# Reading mutations in a minibinder against eL22

The target is large ribosomal subunit protein eL22.

Target sequence: MAPKRQTVVRKNKKGACWKFTLDCTHPVEDGILDSANFETFLKEKVKVNGKTGNLGNVVQIVRQKNKINVTSEKQFSKRYLKYLTKKYLKKNNLRDWLRVVASDKESYELRYFQISQDDEESDADE

Starting minibinder: NEEEKARQTLFIIRVLIKKVRSKKNIRFFKRKLEEAMKRNRGNREIQKEARELLAKLDEIEAQ

Here is the predicted structure of the unmutated complex.
């Protein structure tokens, strides 16, 4: 395993590093989301070998200002990060206010929910 | 912990009033405020703040 790779730009088939970014800038700057609490939640909830609290050297979760970076030496899907993020939002009563939006191939962003003329139909990815 | 949930709702709506202006979002905010008031009828601070925010939403909607 070669953990020296920069941002992951390849499929997960190689013995490589999976890297994802979760941008929490807007809700953190507005005082709505506690990024340190969220980081702690992720560290506690990520499962490695079927067990939580088992990150070791396999999964690294690092908070840099208002972003959370997840690096994994084992297969770690972007969708798994989205799932955990939605779980955190629900636990903290934020699901009515925040959406987890794919902002890039390797990134999510927390955006405020806006109800448009067609938003009931666009809310289907949950 | 209905009081904690209500205070969070009030805080979030106070922030979002500045950012989200659609009529559907205003109706959603009003519904959330009314729910918070209904679940916290004995908390005068929550009732007062929720009524203040409802009045602000009425002003924005009347534009």
């Amino acid at each position: 395993m070669a953990p020296k790779r920069q941002t992951v730009v390849r499929k997960n088939k190689k013995g490589a590093c999976w890297k994802f970014t979760l941008d929490c800038t807007h809700p953190v700057e507005d005082g709505i989301l506690d990024s340190a609490n969220f980081e702690t939640f992720l560290k506690e909830k990520v499962k490695v070998n079927g067990k939580t609290g088992n990150l070791g050297n396999v999964v690294q979760i690092v908070r840099q200002k208002n972003k959370i970076n997840v690096t994994s030496e084992k297969q770690f899907s972007k969708r798994y990060l989205k799932y955990l993020t939605k779980k955190y939002l629900k636990k903290n009563n934020l699901r009515d206010w925040l959406r987890v939006v794919a902002s890039d191939k390797e990134s999510y962003e927390l955006r405020y929910f806006q109800i448009s003329q067609d938003d009931e139909e666009s809310d289907a990815d949950e | 912990n209905e009081e904690e949930k209500a205070r969070q709702t009030l805080f979030i709506i106070r922030v979002l009033i500045k950012k989200v202006r659609s009529k559907k979002n205003i109706r959603f905010f009003k519904r959330k405020l009314e729910e918070a008031m209904k679940r916290n009828r004995g908390n005068r601070e929550i009732q007062k703040e929720a009524r203040e925010l409802l009045a602000k939403l009425d002003e924005i909607e009347a534009q």

All structures and binding effects here are computed rather than measured, so they may be mistaken.

## Variant 1

Versus the starting design, p.Gln8Asn/p.Lys32Asn is predicted to bind far worse. In the binder's first helix, the shorter Asn8 hydrogen-bonds to the backbone of target Asn93 instead of Asn92. In the second helix, neutral Asn32 still touches target Trp97 but loses lysine's salt bridge with Asp96. Either change could be responsible, and neither is kept.

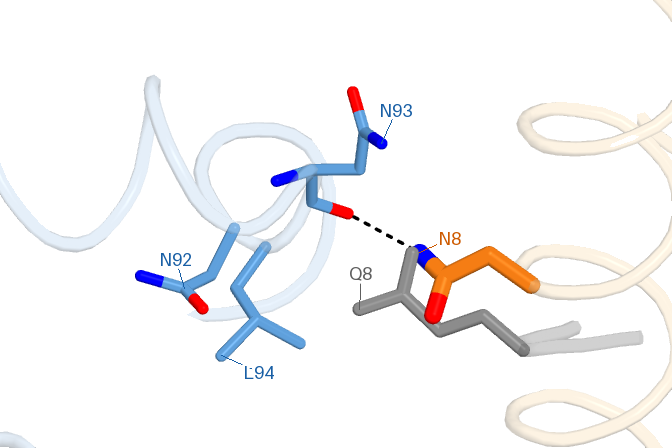
The p.Gln8Asn site beside target Asn92, Asn93 and Leu94, with the old side chain gray, the new one orange and target residues blue. Each close-up shows one of several predicted models, with close polar atoms joined by dashes; some don't hold up in repeat predictions, and the text doesn't count them.

## Variant 2

The mutation p.Val15Tyr likely makes the binder much looser than the best design so far. Valine, in the first helix, rests against target Asp30 and Ile32, whereas tyrosine contacts only Asp30. Binder residues 11, 19 and 24 also lose contacts, suggesting that the ring is too bulky here. Valine stays.

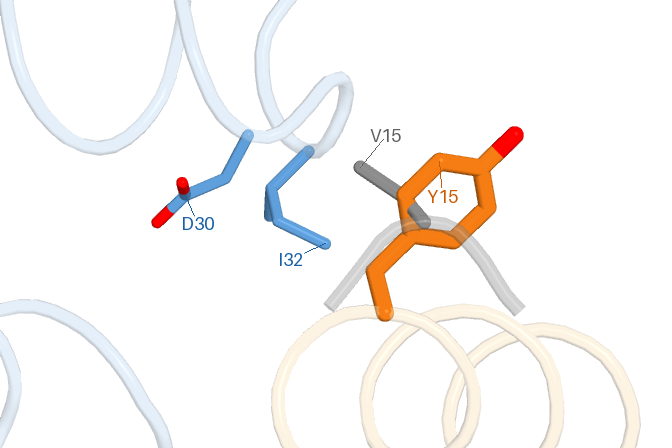
The p.Val15Tyr site with target Asp30 and Ile32.

## Variant 3

Predicted binding deteriorates after p.Lys24His/p.Phe28Lys, both in the second helix. Lys24 lies against target Ile115 and hydrogen-bonds to the backbone of Ser116 and Gln117, while histidine finds no lasting partner. Phe28 covers target Trp97 and Ile115, but lysine only grazes Asp96 and Phe113. Trading an aromatic ring for a charge plausibly hurts, although the two effects cannot be separated. Both mutations are dropped.

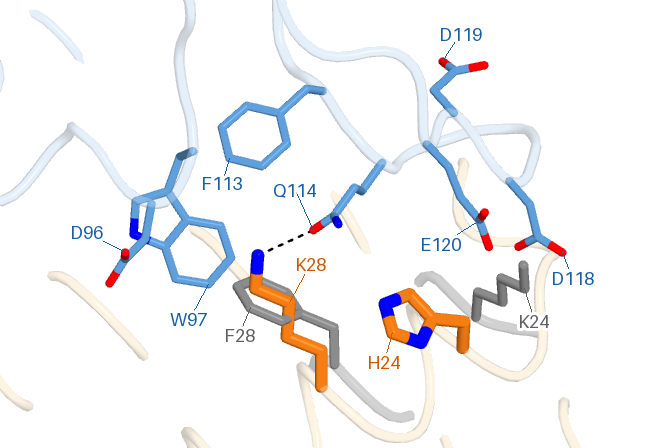
The p.Lys24His/p.Phe28Lys sites, with target residues including Asp96, Trp97, Phe113 and Gln114.

## Variant 4

For p.Ile12Val/p.Lys19Ala, expected affinity falls sharply from the best design so far. Valine preserves the first helix's contacts with target Ile32 and Trp97. Alanine, however, gives up Lys19's salt bridge with target Asp30 and its contact with Tyr112. The missing charge is an obvious suspect, but the smaller Val12 may contribute. Neither is retained.

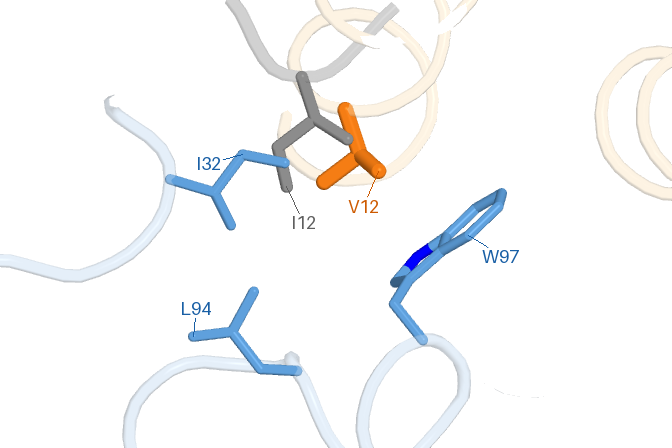
The p.Ile12Val site with target Ile32, Leu94 and Trp97.

## Variant 5

For p.Phe11Trp, the predicted verdict is a loss. Phenylalanine sits against Gly31 and Ile32 in a target loop, while tryptophan only skims that stretch. The binder also loses the contact from Thr9 to target Trp97 and the hydrogen bond from Asn25 to target Ile115. The larger ring probably fits poorly, and Phe11 remains.

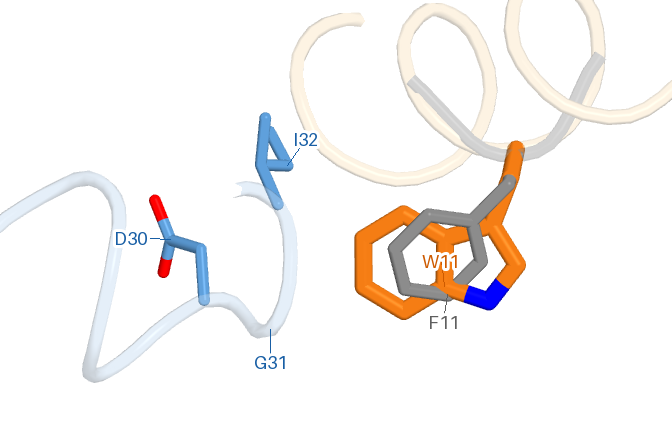
The p.Phe11Trp site with target Asp30, Gly31 and Ile32.

## Variant 6

Versus the best design so far, p.Gln8Ala/p.Asn25Gln is predicted to bind far worse. Ala8 touches target Asn93 but has no side-chain amide to bond with the Asn92 backbone. Gln25, one carbon longer than asparagine, loses the hydrogen bond to target Ile115's backbone and hardly meets that residue. Either loss could matter, and the pair is discarded.

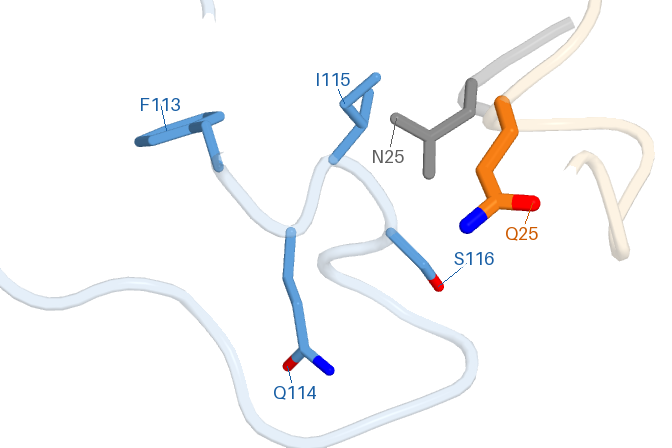
The p.Asn25Gln site with target Phe113, Gln114, Ile115 and Ser116.

## Variant 7

The mutation p.Phe11Tyr likely leaves the binder neither tighter nor looser. Tyrosine preserves the ring's contacts with target Gly31 and Ile32 and adds a hydrogen bond to the Asp30 backbone. Meanwhile, binder Asn25 loses its hold on target Ile115, which may offset the gain. A single six-membered ring seems to suit position 11, and phenylalanine stays.

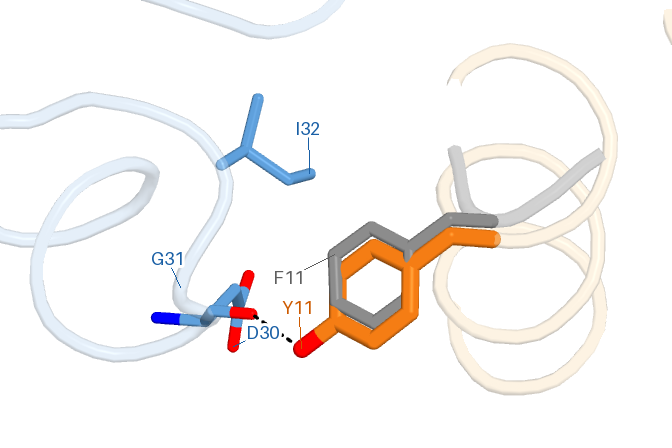
The p.Phe11Tyr site with target Asp30, Gly31 and Ile32.

## Variant 8

Modelled binding deteriorates greatly after p.Asn25Leu/p.Phe28Trp. Leu25 lies against target Gln114 and Ile115, but its side chain cannot replace asparagine's hydrogen bond. Trp28 meets target Asp96 rather than the hydrophobic Trp97 and Ile115. More hydrophobic bulk does not guarantee better packing, though either mutation could be at fault. Neither is carried forward.

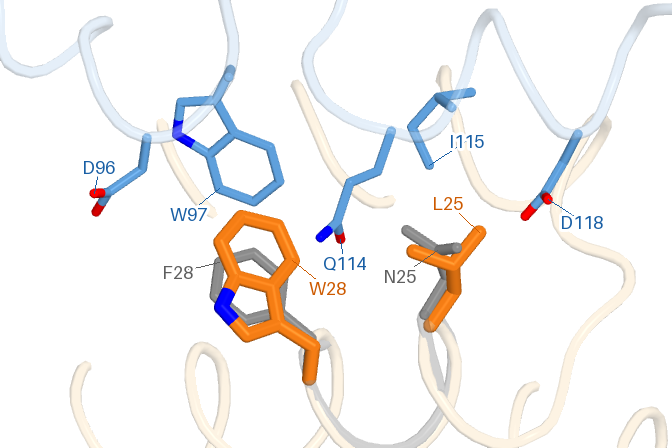
The p.Asn25Leu/p.Phe28Trp sites near target Asp96, Trp97, Gln114 and Ile115, with the old binder laid onto the new pose.

## Variant 9

For p.Lys19Arg, expected affinity improves over the best design so far. Arginine keeps the salt bridge with target Asp30 and leans on Ile115 instead of Tyr112. Binder Phe28 and Phe29 gain contact with target Gln114, although binder Leu16 loses target Trp97, and Lys24 and Asn25 give up interactions with target Ile115. Arginine's longer reach and broad charged group may better span the acid and the hydrophobic loop residue. Arg19 is carried forward, and later variants build on it.

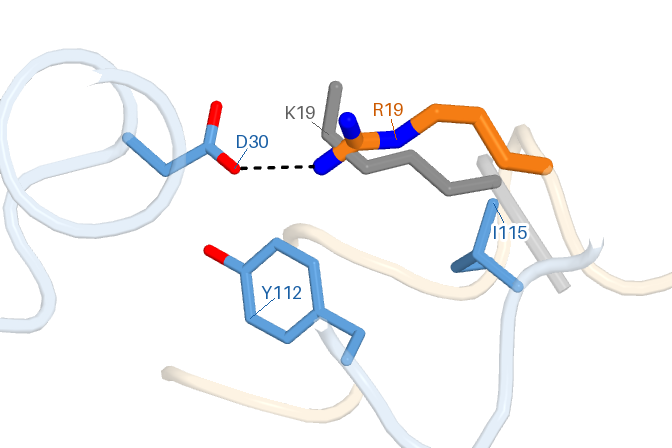
The p.Lys19Arg site with target Asp30, Tyr112 and Ile115.

## Variant 10

For p.Ile12Val/p.Val15Leu, the predicted verdict is a heavy loss. Val12 again contacts target Ile32 and Trp97, but Leu15, like tyrosine earlier, keeps Asp30 and loses Ile32. Binder Lys5 and Phe11 also lose target Asn93 and Gly31, respectively. Crowding at position 15 is plausible, but Val12 appears in another poor variant and cannot be cleared. Both are dropped.

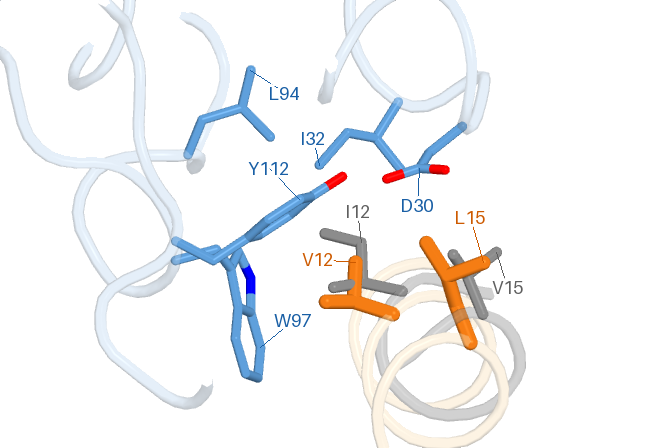
The p.Ile12Val/p.Val15Leu sites, with target residues including Asp30, Ile32 and Trp97.

## Variant 11

Versus the best design so far, p.Arg19Tyr is predicted to bind worse. Tyrosine still touches target Ile115 but cannot form the salt bridge with Asp30, and binder Asn25 and Phe29 lose contact with target Gln114. This single mutation suggests that position 19 needs positive charge as well as reach. Arginine stays.

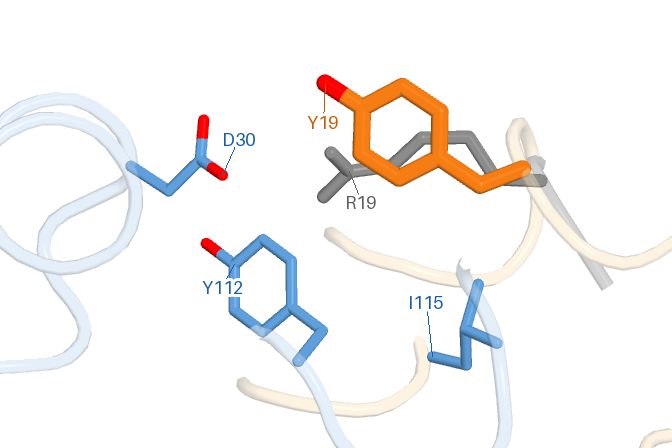
The p.Arg19Tyr site with target Asp30, Tyr112 and Ile115.

## Variant 12

The pair p.Ile12Leu/p.Ile13Thr likely makes the binder much looser. Leu12 still meets target Ile32 and Trp97, whereas the smaller, polar Thr13 only brushes the Trp97 that isoleucine rests against. The binder shifts position, and its Phe28 and Phe29 leave target Gln114. Altered branching at position 12, lost hydrophobic surface at 13, or both may unsettle the first helix. Neither is kept.

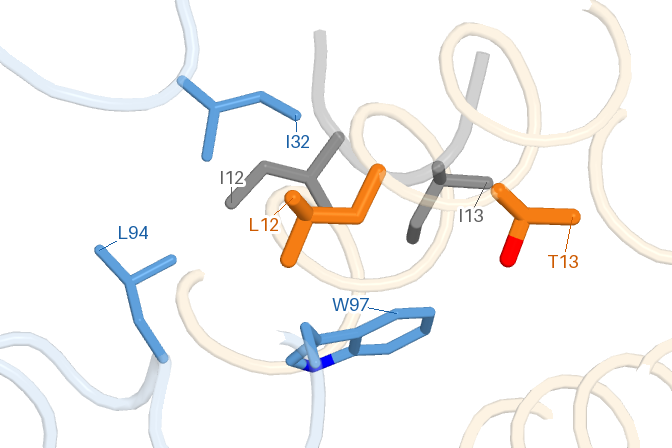
The p.Ile12Leu/p.Ile13Thr sites with target Ile32, Leu94 and Trp97.

## Variant 13

Predicted binding deteriorates severely after p.Gln8Met/p.Ile12Trp. No reliable bound arrangement emerges, so the new contacts cannot be interpreted. Methionine lacks the amide Gln8 offers to target Asn92's backbone, and tryptophan may be too large for Ile12's place against target Ile32 and Trp97. These remain chemical guesses, and the pair is discarded.

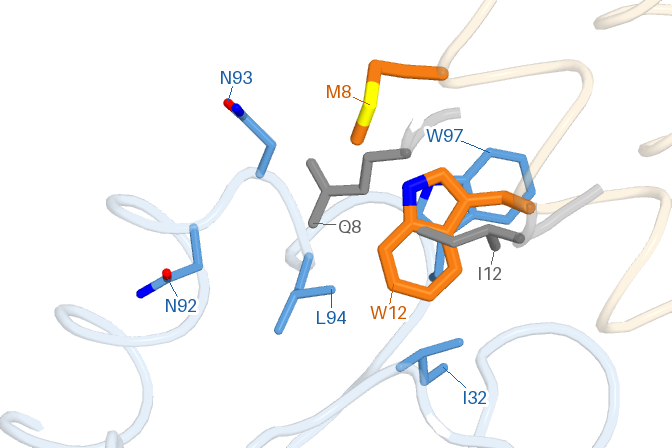
The p.Gln8Met/p.Ile12Trp sites, with target residues including Ile32, Asn92 and Trp97.

## Variant 14

For p.Ile12Met/p.Arg19Glu, expected affinity declines steeply. Methionine maintains contact with target Ile32 and Trp97. Glu19 loses the salt bridge with target Asp30 and scarcely reaches Ile115, while binder Asn25, Phe28 and Phe29 all lose target Gln114. Repulsion between the acids would fit the other results at position 19, though Met12 may share the blame. Both are dropped.

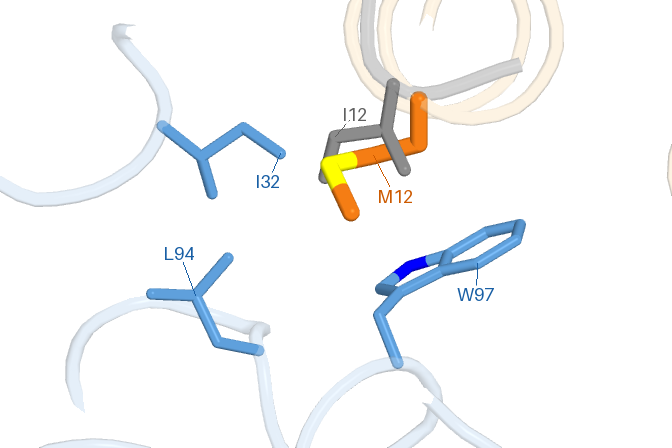
The p.Ile12Met site with target Ile32, Leu94 and Trp97.

## Variant 15

For p.Val15Met, the predicted verdict is a loss. Methionine touches target Asp30 but not Ile32, repeating the pattern of tyrosine and leucine. Since even a flexible chain loses that contact, this site appears to prefer something compact. Valine is retained.

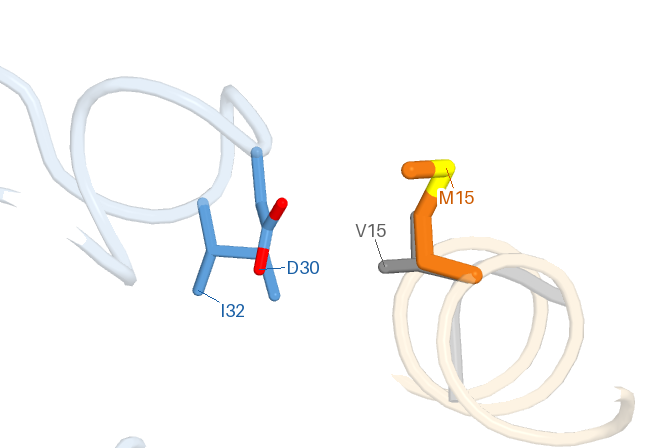
The p.Val15Met site with target Asp30 and Ile32.

## Variant 16

Versus the best design so far, p.Ser22Arg/p.Asn25Asp is predicted to bind better. Ser22, in the loop after the binder's first helix, has no stable target contact by this stage, whereas arginine hydrogen-bonds to the backbone of target Phe113. Asp25 stays against target Gln114 but loses the hydrogen bond that Asn25 now makes to its backbone. Arginine's reach is an appealing explanation, but neither mutation is tested alone. Both are carried forward.

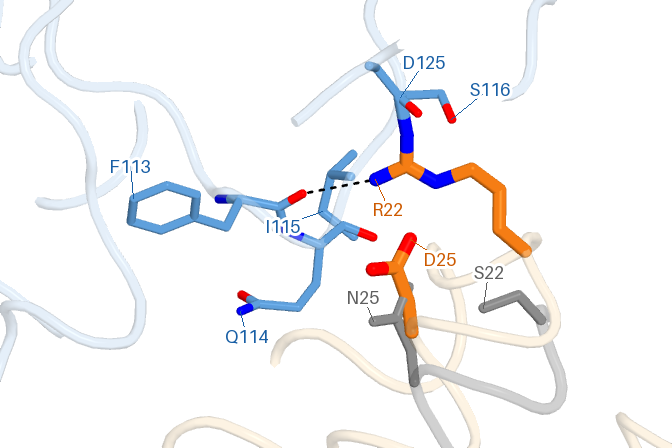
The p.Ser22Arg/p.Asn25Asp sites, with target residues including Phe113, Gln114 and Ile115.

## Variant 17

The mutation p.Lys5Ile likely makes the binder neither tighter nor looser than the best design so far. Lysine, early in the first helix, rests against target Asn93, and isoleucine makes only glancing contact. That interaction probably contributes little. With no predicted gain, Lys5 stays.

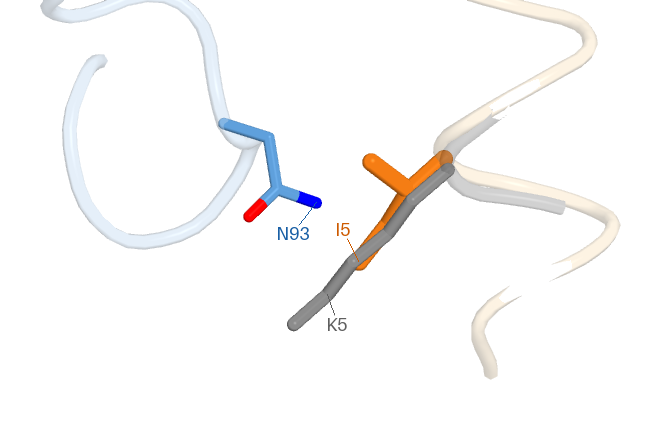
The p.Lys5Ile site with target Asn93.

## Variant 18

Modelled binding deteriorates after p.Ile13Thr. Threonine again nearly loses contact with target Trp97, suggesting that the aromatic ring needs isoleucine's larger nonpolar surface. This mutation is therefore unfavorable on its own, though the predicted loss is milder than when Leu12 accompanies it on an earlier design. Isoleucine stays.

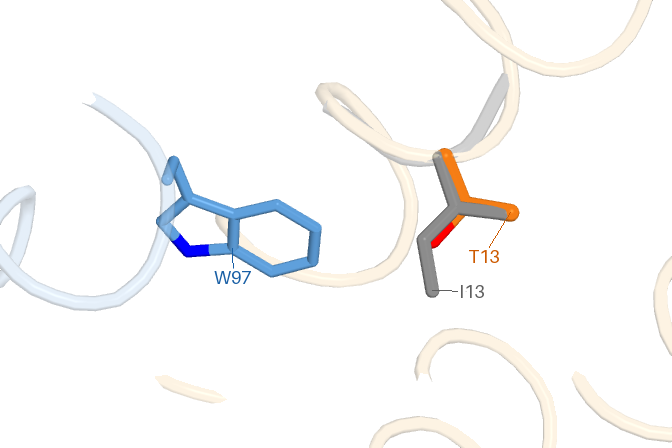
The p.Ile13Thr site with target Trp97.

## What eL22 wants from a binder

The best design overall is variant 16, carrying p.Lys19Arg/p.Ser22Arg/p.Asn25Asp, and it is predicted to bind better than the starting design.

Final sequence: NEEEKARQTLFIIRVLIKRVRRKKDIRFFKRKLEEAMKRNRGNREIQKEARELLAKLDEIEAQ

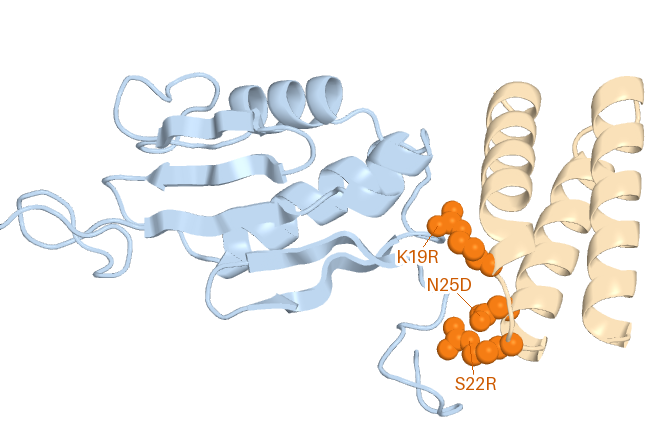
The whole final complex, with the target pale blue, the binder pale orange and side chains that differ from the start as orange spheres.

The predictions favor a closely fitted hydrophobic center. Binder Thr9, Ile12, Ile13, Phe28 and Phe29 gather around target Trp97, while binder Phe11, Ile12 and Val15 cover target Ile32, and binder Leu16 meets target Tyr112 and Ile115. Position 11 suits phenylalanine or tyrosine, 13 a hydrophobic side chain, and 15 a compact one. Ile12 and Phe28 are sensible to keep, although their replacements all come paired with other mutations.

Around that center, the predictions favor a positive residue at binder position 19, preferably arginine, facing target Asp30. Binder Arg22 and Asp25 are favored as a pair along the target loop at Phe113 and Gln114. The same design preserves binder Gln8's hydrogen bond to target Asn92's backbone and binder Lys32's salt bridge with target Asp96, though neither is tested alone. Position 5 appears more tolerant.

The changes to avoid, according to these predictions, are tryptophan at binder position 11, threonine at 13, larger side chains at 15, and loss of the positive charge at 19.